Target, a protein-tyrosine-phosphatase from Dinophyceae: MLSWCKRACFEDDGVHYLRVPVRDEQGADLLTHLGDAVDFIDSALAAGGVVLVHCKHGQSRSASVVAAWLMKANGWNPQQSLAHLKHCRPRVSPNCGFLRQLELFYESLS

Starting nanobody (VHH), numbered sequentially along the chain: EVQLVESGGGLVQPGGSLRLSCAASGFAILVYLMSWVRQAPGKGLEWVSYISGAEGTTNYADSVKGRFTISRDNSKNTLYLQMNSLRAEDTASYYCARYNHIYEEYTVWGQGTLVTVSS

Predicted complex (target, then binder):
């Protein structure tokens, strides 16, 4: 079931997958997955791969993972990262619990 | 470099108390699921407790519920285990460990601190 999960994956044989089994709920623990998810993205990109980050609606869970990656990769704060994503995809709207968790992740990077 | 260093172990009488500390460096403990795991002499590893997430959700093995309390101080980047009402069966090396969701296993471990509960 992929409706409630985030994953980076390729469709073909030999594709590496990471599932982030987190519901789109304010109280769901996304934070302890973000370091692993960002490292997964970094490793795939360093190997010259392509990463697909998706969830059912592309608004909250997957957007939060990509924002976390942008914060680490570009040194952006959560507001800058989400503004960039919202410019690219206007429906980006992480739930308020995930927004708090993104701020905590950002603080952990310094 | 990612590192975990435990301290606070020692010899204590049954019914006594100890507080273990685990200093983390190279990462923030707030953003990981952190655990205490113990190994009694000649036995396998036994999970004791974890703390996880922004709210600091905790859980305990049945053998320690009501006696042990896991906590953390994020500003000091330190994990704690308060152990009360200690029993002889709590004698073990106590390790702190960081969980990795990719591998579904603990991938960063400390060296351990020995707790001996004896008269």

All structures and binding effects described here were predicted by computation, and none was measured.

## Candidate 1: V31H

The first mutation was V31H, in CDR1, where the binder's Val31 rested against target Leu31. It hurt predicted binding badly. No reliable bound arrangement emerged, so the cause was uncertain, but a larger, polar ring may have been a poor substitute for a compact hydrophobic group. The starting design remained the incumbent.

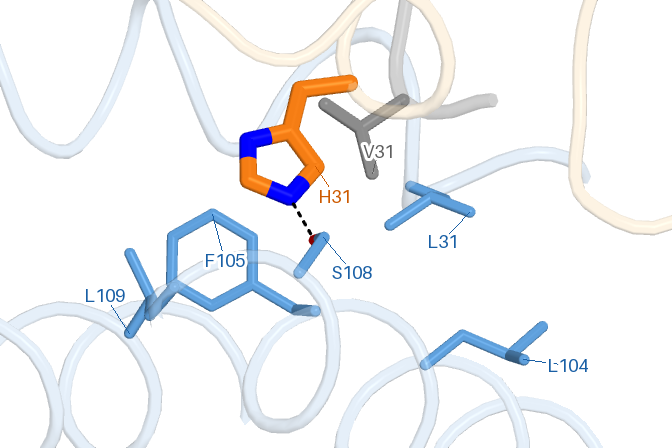
V31H near target Leu31, Phe105 and Ser108, with the old side chain gray, the new one orange and target residues blue. Throughout, dashed lines are the polar contacts of just the one model drawn; some don't hold up in repeat predictions, and the text doesn't count them.

## Candidate 2: L30R

L30R replaced a CDR1 leucine that lay against target Leu31 and Leu104. For modelled binding, the mutation was very harmful. The binder could not be placed with confidence, possibly because two leucines offered nothing to compensate for burying arginine's charge.

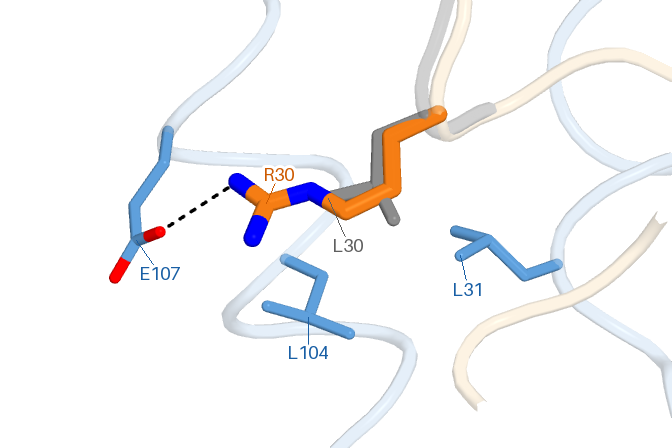
L30R beside target Leu31, Leu104 and Glu107.

## Candidate 3: Y32F

Y32F removed the hydroxyl from a CDR1 tyrosine that only grazed target Thr32, Gly35 and Asp36. After this mutation, the binder was expected to bind more loosely. Its position on the target became uncertain, and the tyrosine's faint contacts did not explain why the hydroxyl mattered.

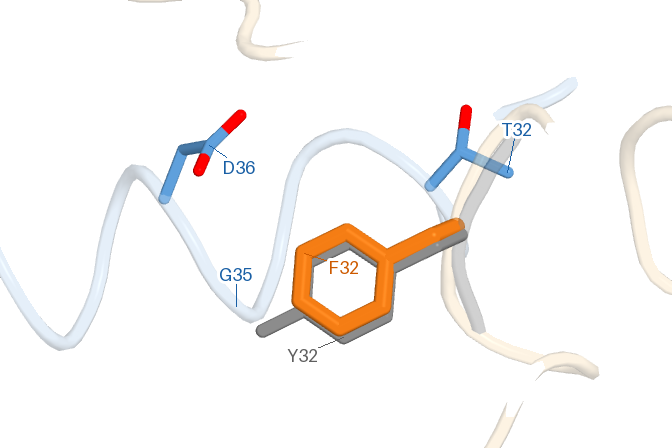
Y32F beside target Thr32, Gly35 and Asp36.

## Candidate 4: S52R

S52R changed a CDR2 serine that hydrogen-bonded to target Asp29. As a result, predicted affinity increased, and this candidate became the incumbent.

Binder Arg52 lay against target Asp29, formed a salt bridge with it and hydrogen-bonded to target Thr32, while binder His101 lost a hydrogen bond to that threonine. Pairing a long, positive side chain with the acidic loop residue probably outweighed the loss.

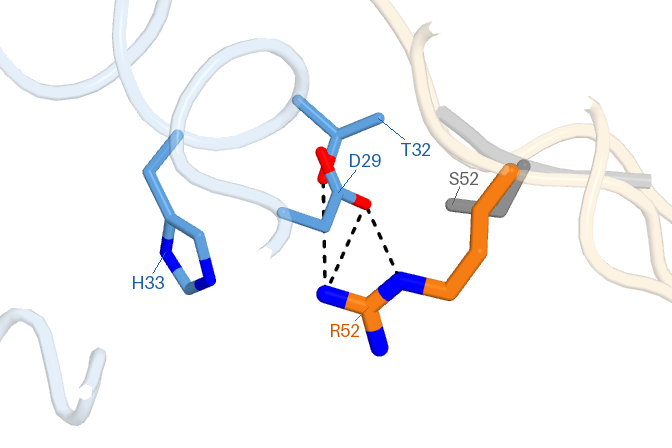
S52R beside target Asp29, Thr32 and His33.

## Candidate 5: Y32I and N100R

Next came Y32I with N100R. Binder Tyr32 skimmed target Thr32, Gly35 and Asp36, and Asn100 in CDR3 just reached the same aspartate. The pair severely weakened computed binding and was dropped. No dependable complex was obtained, so neither mutation could be singled out. Placing an arginine near an aspartate was evidently no guarantee of a gain.

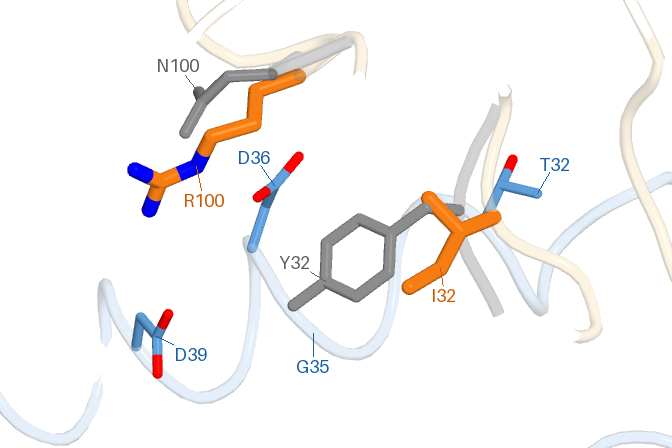
Y32I and N100R laid onto the earlier design's pose, with target Thr32, Gly35, Asp36 and Asp39.

## Candidate 6: H101Y

H101Y altered a well-connected CDR3 residue. In the incumbent, His101 leaned on target Thr32 and His33, hydrogen-bonded to the Thr32 backbone, and bonded to target Asp36 through both its side chain and its backbone. For predicted binding, the mutation was beneficial, and it joined S52R in the incumbent.

Binder Tyr101 packed against target Thr32, His33 and Asp36 and kept the backbone bond to Asp36. The histidine's other hydrogen bonds disappeared, as did the one from binder Arg52 to target Thr32. A broader ring covering this helical surface seemed to be worth more than those polar links.

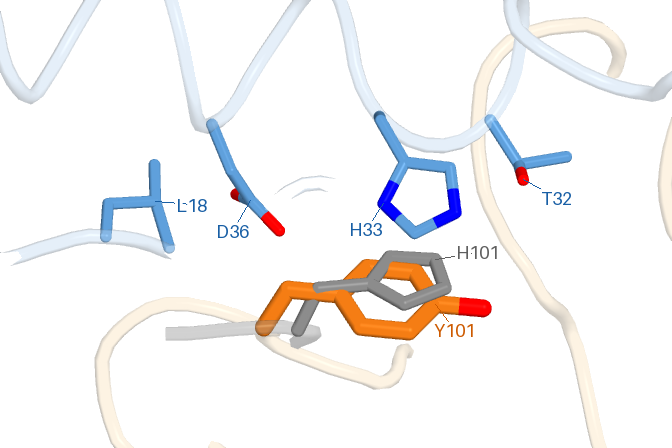
H101Y among target Leu18, Thr32, His33 and Asp36.

## Candidate 7: Y32H and N100S

Y32H and N100S shrank two binder residues: Tyr32, which brushed target Thr32, Gly35 and Asp36, and Asn100, which brushed Asp36. After these mutations, the binder was predicted to bind tighter, and both were carried into the incumbent.

Binder His32 settled against target Gly35, while Ser100 still hardly reached Asp36. Binder Val31 also gained packing and a backbone-to-backbone hydrogen bond with Gly35. In exchange, binder Ala28 eased away from target Ser108, and binder Gly53 lost a backbone bond to target Asp29. Glycine leaves a helix backbone exposed, and the smaller side chains may have let CDR1 approach it, though neither mutation was tested alone.

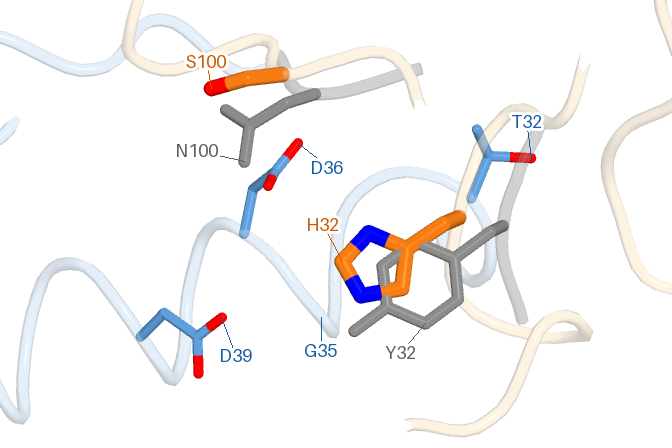
Y32H and N100S beside target Thr32, Gly35, Asp36 and Asp39.

## Candidate 8: L30I

L30I moved the branch point of the binder side chain that touched target Leu31 and Leu104. Computed affinity held roughly steady, and the incumbent kept its leucine. Binder Ile30 retained the Leu31 contact but not the one with Leu104, while binder Ala28 returned to target Ser108. The loss and gain may have offset each other.

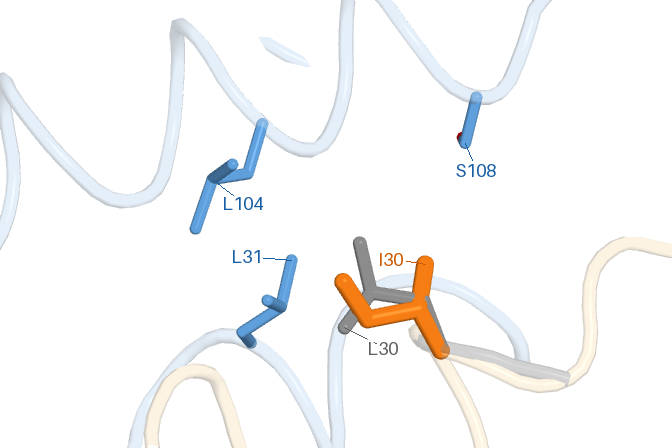
L30I beside target Leu31, Leu104 and Ser108.

## Candidate 9: V31H and Y101G

This candidate combined V31H with Y101G. Binder Val31 touched target Leu31, Gly35 and Phe105, with a backbone bond to Gly35. Binder Tyr101 covered target Thr32, His33 and Asp36, with a backbone bond to Asp36. Together the mutations greatly hurt modelled binding.

Binder His31 kept the Gly35 bond, touched target Phe105 and Ser108, and hydrogen-bonded to the serine, but left Leu31. Binder Gly101 scarcely reached target His33, and neighboring Ile102 lost target Phe40. New packing of binder Arg52 against target Asp29 and a bond from binder Ser100 to target Asp36 did not compensate. Removing the tyrosine ring was plausibly costly, although V31H had also fared poorly alone in the starting design.

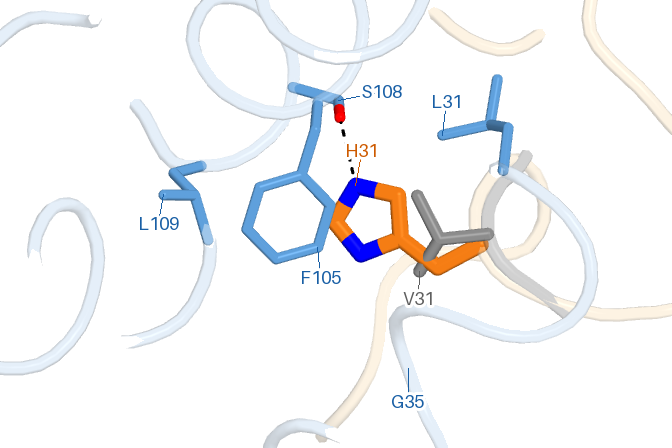
V31H among target Leu31, Gly35, Phe105 and Ser108.

## Candidate 10: Y101K

Y101K put a flexible, charged chain in place of the binder ring that spanned target Thr32, His33 and Asp36. For predicted binding, this was highly detrimental. Binder Lys101 packed only against His33, with neither a salt bridge nor the former backbone bond to Asp36. Binder Val31 also lost its hydrogen bond to target Gly35, suggesting that the ring had helped seat the neighboring loop as well.

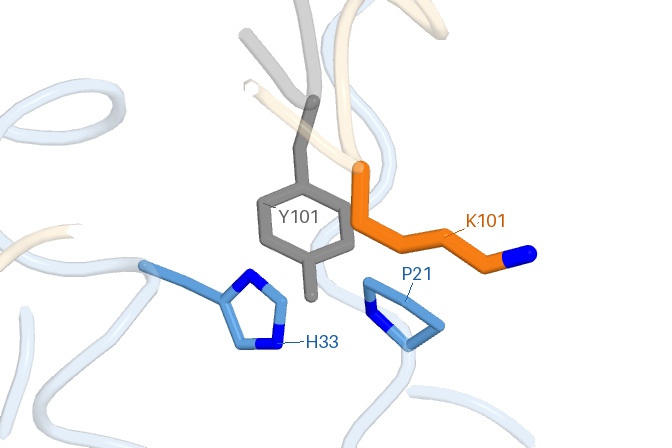
Y101K with the old binder laid onto the new pose, near target Pro21 and His33.

## Candidate 11: V31Y and R52K

V31Y enlarged the binder valine lying against target Leu31, Gly35 and Phe105, and R52K replaced the arginine that paired with target Asp29 and touched Thr32. Afterward, the binder was expected to bind far more loosely. The model gave no trustworthy placement. Tyrosine may have crowded the site, or lysine may have failed to reproduce arginine's reach and geometry despite sharing its charge.

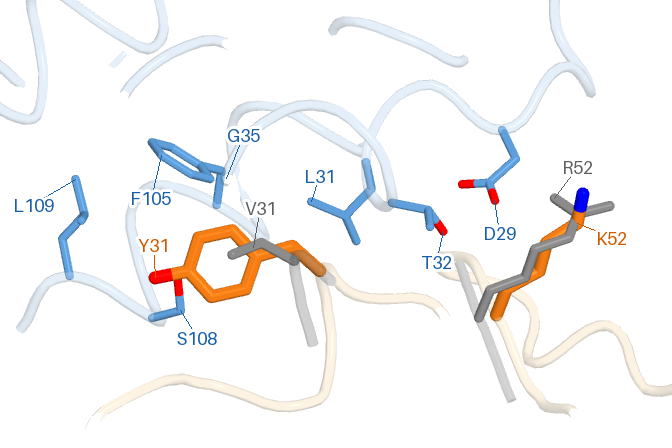
V31Y and R52K with target Asp29, Leu31, Thr32, Gly35 and Phe105.

## Candidate 12: G53I

G53I added a branched side chain to a CDR2 glycine whose backbone hydrogen-bonded to target Thr32. As a result, modelled affinity fell sharply. Binder Ile53 reached target Leu31 and Gln101, but the backbone bond vanished and binder Tyr101 no longer rested on Thr32. The added bulk probably pushed the binder off that threonine, costing more than the new packing supplied.

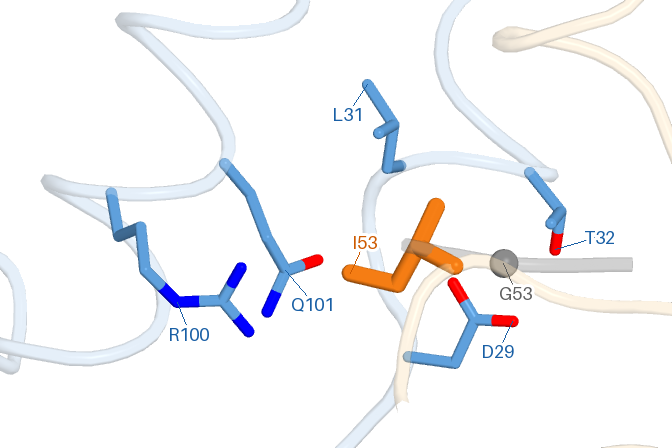
G53I among target Asp29, Leu31, Thr32, Arg100 and Gln101.

## Candidate 13: A28F and S100M

A28F and S100M put larger hydrophobic groups at two binder positions that lightly touched target Ser108 and Asp36, respectively. They damaged predicted binding heavily and left no credible complex to inspect. Both target residues were polar and may have made poor partners for the added bulk, but the two effects could not be separated.

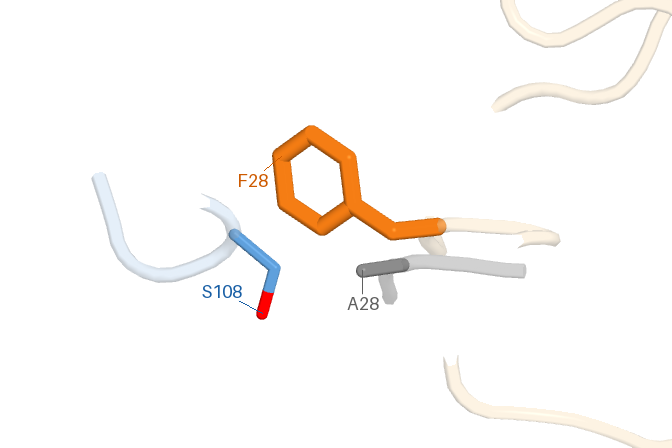
A28F beside target Ser108.

## Candidate 14: G53W

G53W placed the largest side chain where the binder's glycine backbone bonded to target Thr32. For computed binding, it was very harmful. No bound position could be assigned confidently. Together with G53I, the result suggested that this spot had little room, or that the loop needed glycine's backbone flexibility.

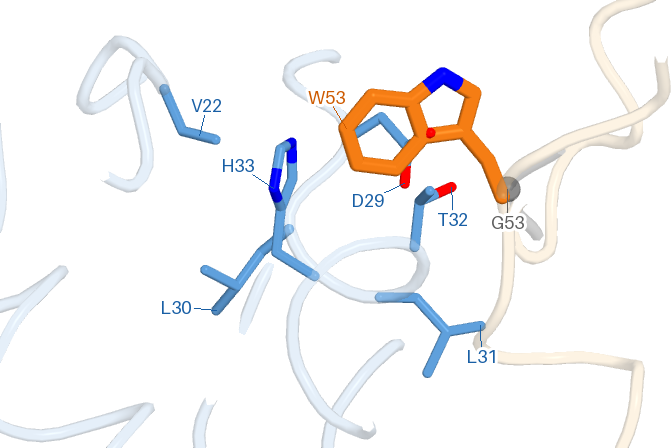
G53W laid onto the earlier design's pose, near target Asp29, Leu31, Thr32 and His33.

## Candidate 15: L30F

L30F exchanged the binder leucine touching target Leu31 and Leu104 for an aromatic residue. After the swap, the binder was predicted to hold on much more weakly.

Binder Phe30 touched target Leu104 and Ser108 but left Leu31. Binder Ala28 and Val31 also gained contact with Ser108, and binder Gly53 regained its backbone bond to target Asp29. However, binder Val31 and His32 both came off target Gly35, breaking the backbone hydrogen bond there. The ring appeared to shift CDR1 toward Ser108 and away from a more valuable seat.

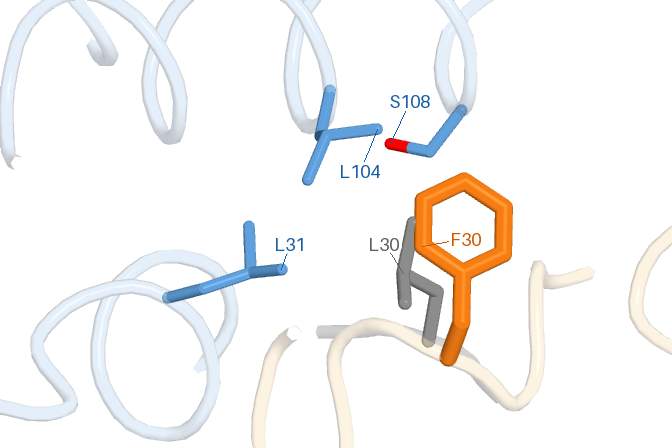
L30F beside target Leu31, Leu104 and Ser108.

## Candidate 16: V31F

V31F replaced the binder valine that nestled against target Leu31, Gly35 and Phe105 and shared a backbone bond with Gly35. Expected affinity dropped steeply as a result, and the incumbent stood. The complex was too uncertain to interpret. Histidine, tyrosine and phenylalanine at this position had all appeared in much poorer candidates, which pointed to size or shape more than polarity.

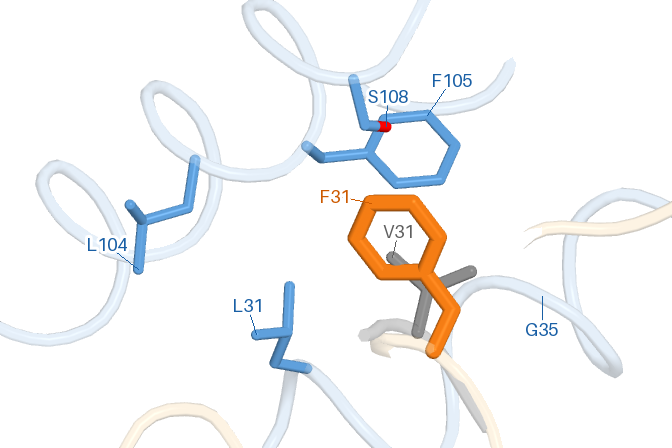
V31F among target Leu31, Gly35, Leu104, Phe105 and Ser108.

## The final design and what the predictions favored

Candidate 7 was the best overall, carrying Y32H, S52R, N100S and H101Y. Its predicted binding was far better than that of the starting design, with moderate confidence in the modelled interface.

Final sequence: EVQLVESGGGLVQPGGSLRLSCAASGFAILVHLMSWVRQAPGKGLEWVSYIRGAEGTTNYADSVKGRFTISRDNSKNTLYLQMNSLRAEDTASYYCARYSYIYEEYTVWGQGTLVTVSS

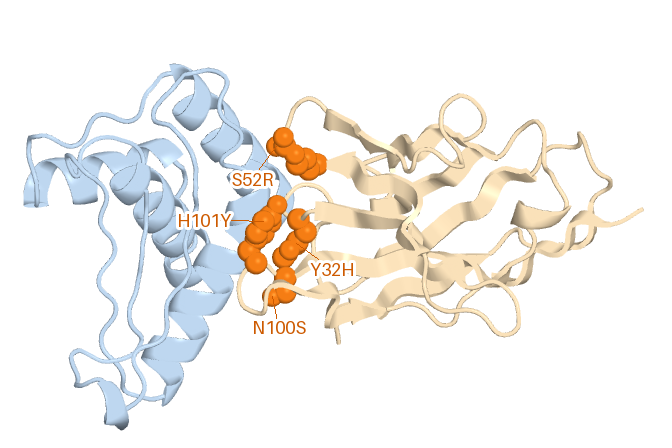
The whole final complex, with the target pale blue, the binder pale orange and side chains that differ from the start as orange spheres.

The predictions favored a binder fitted closely to the target's helical stretch from Leu31 to Asp36. In CDR3, that meant a tyrosine at 101 lying across target Thr32, His33 and Asp36. In CDR2, it meant an arginine at 52 paired with target Asp29 and a glycine at 53 bonded to target Thr32. Binder Ile102 against target Leu18 and Phe40, and binder Glu55 in a salt bridge with target Arg100, completed these loops' contacts, though neither was varied.

In CDR1, the models preferred an aliphatic residue at 30, leucine or isoleucine, against target Leu31, and a compact valine at 31 with its backbone bonded to target Gly35. Binder His32 and Ser100 were favored as a pair. The predictions argued against rings at binder positions 30 and 31, arginine at 30, bulk at 53 and loss of the ring at 101. Long side chains at 100 and phenylalanine at 28 were also suspect, though tried only in combinations. Extra contact with target Ser108 did not make up for losing the fit around Thr32, Gly35 and Asp36.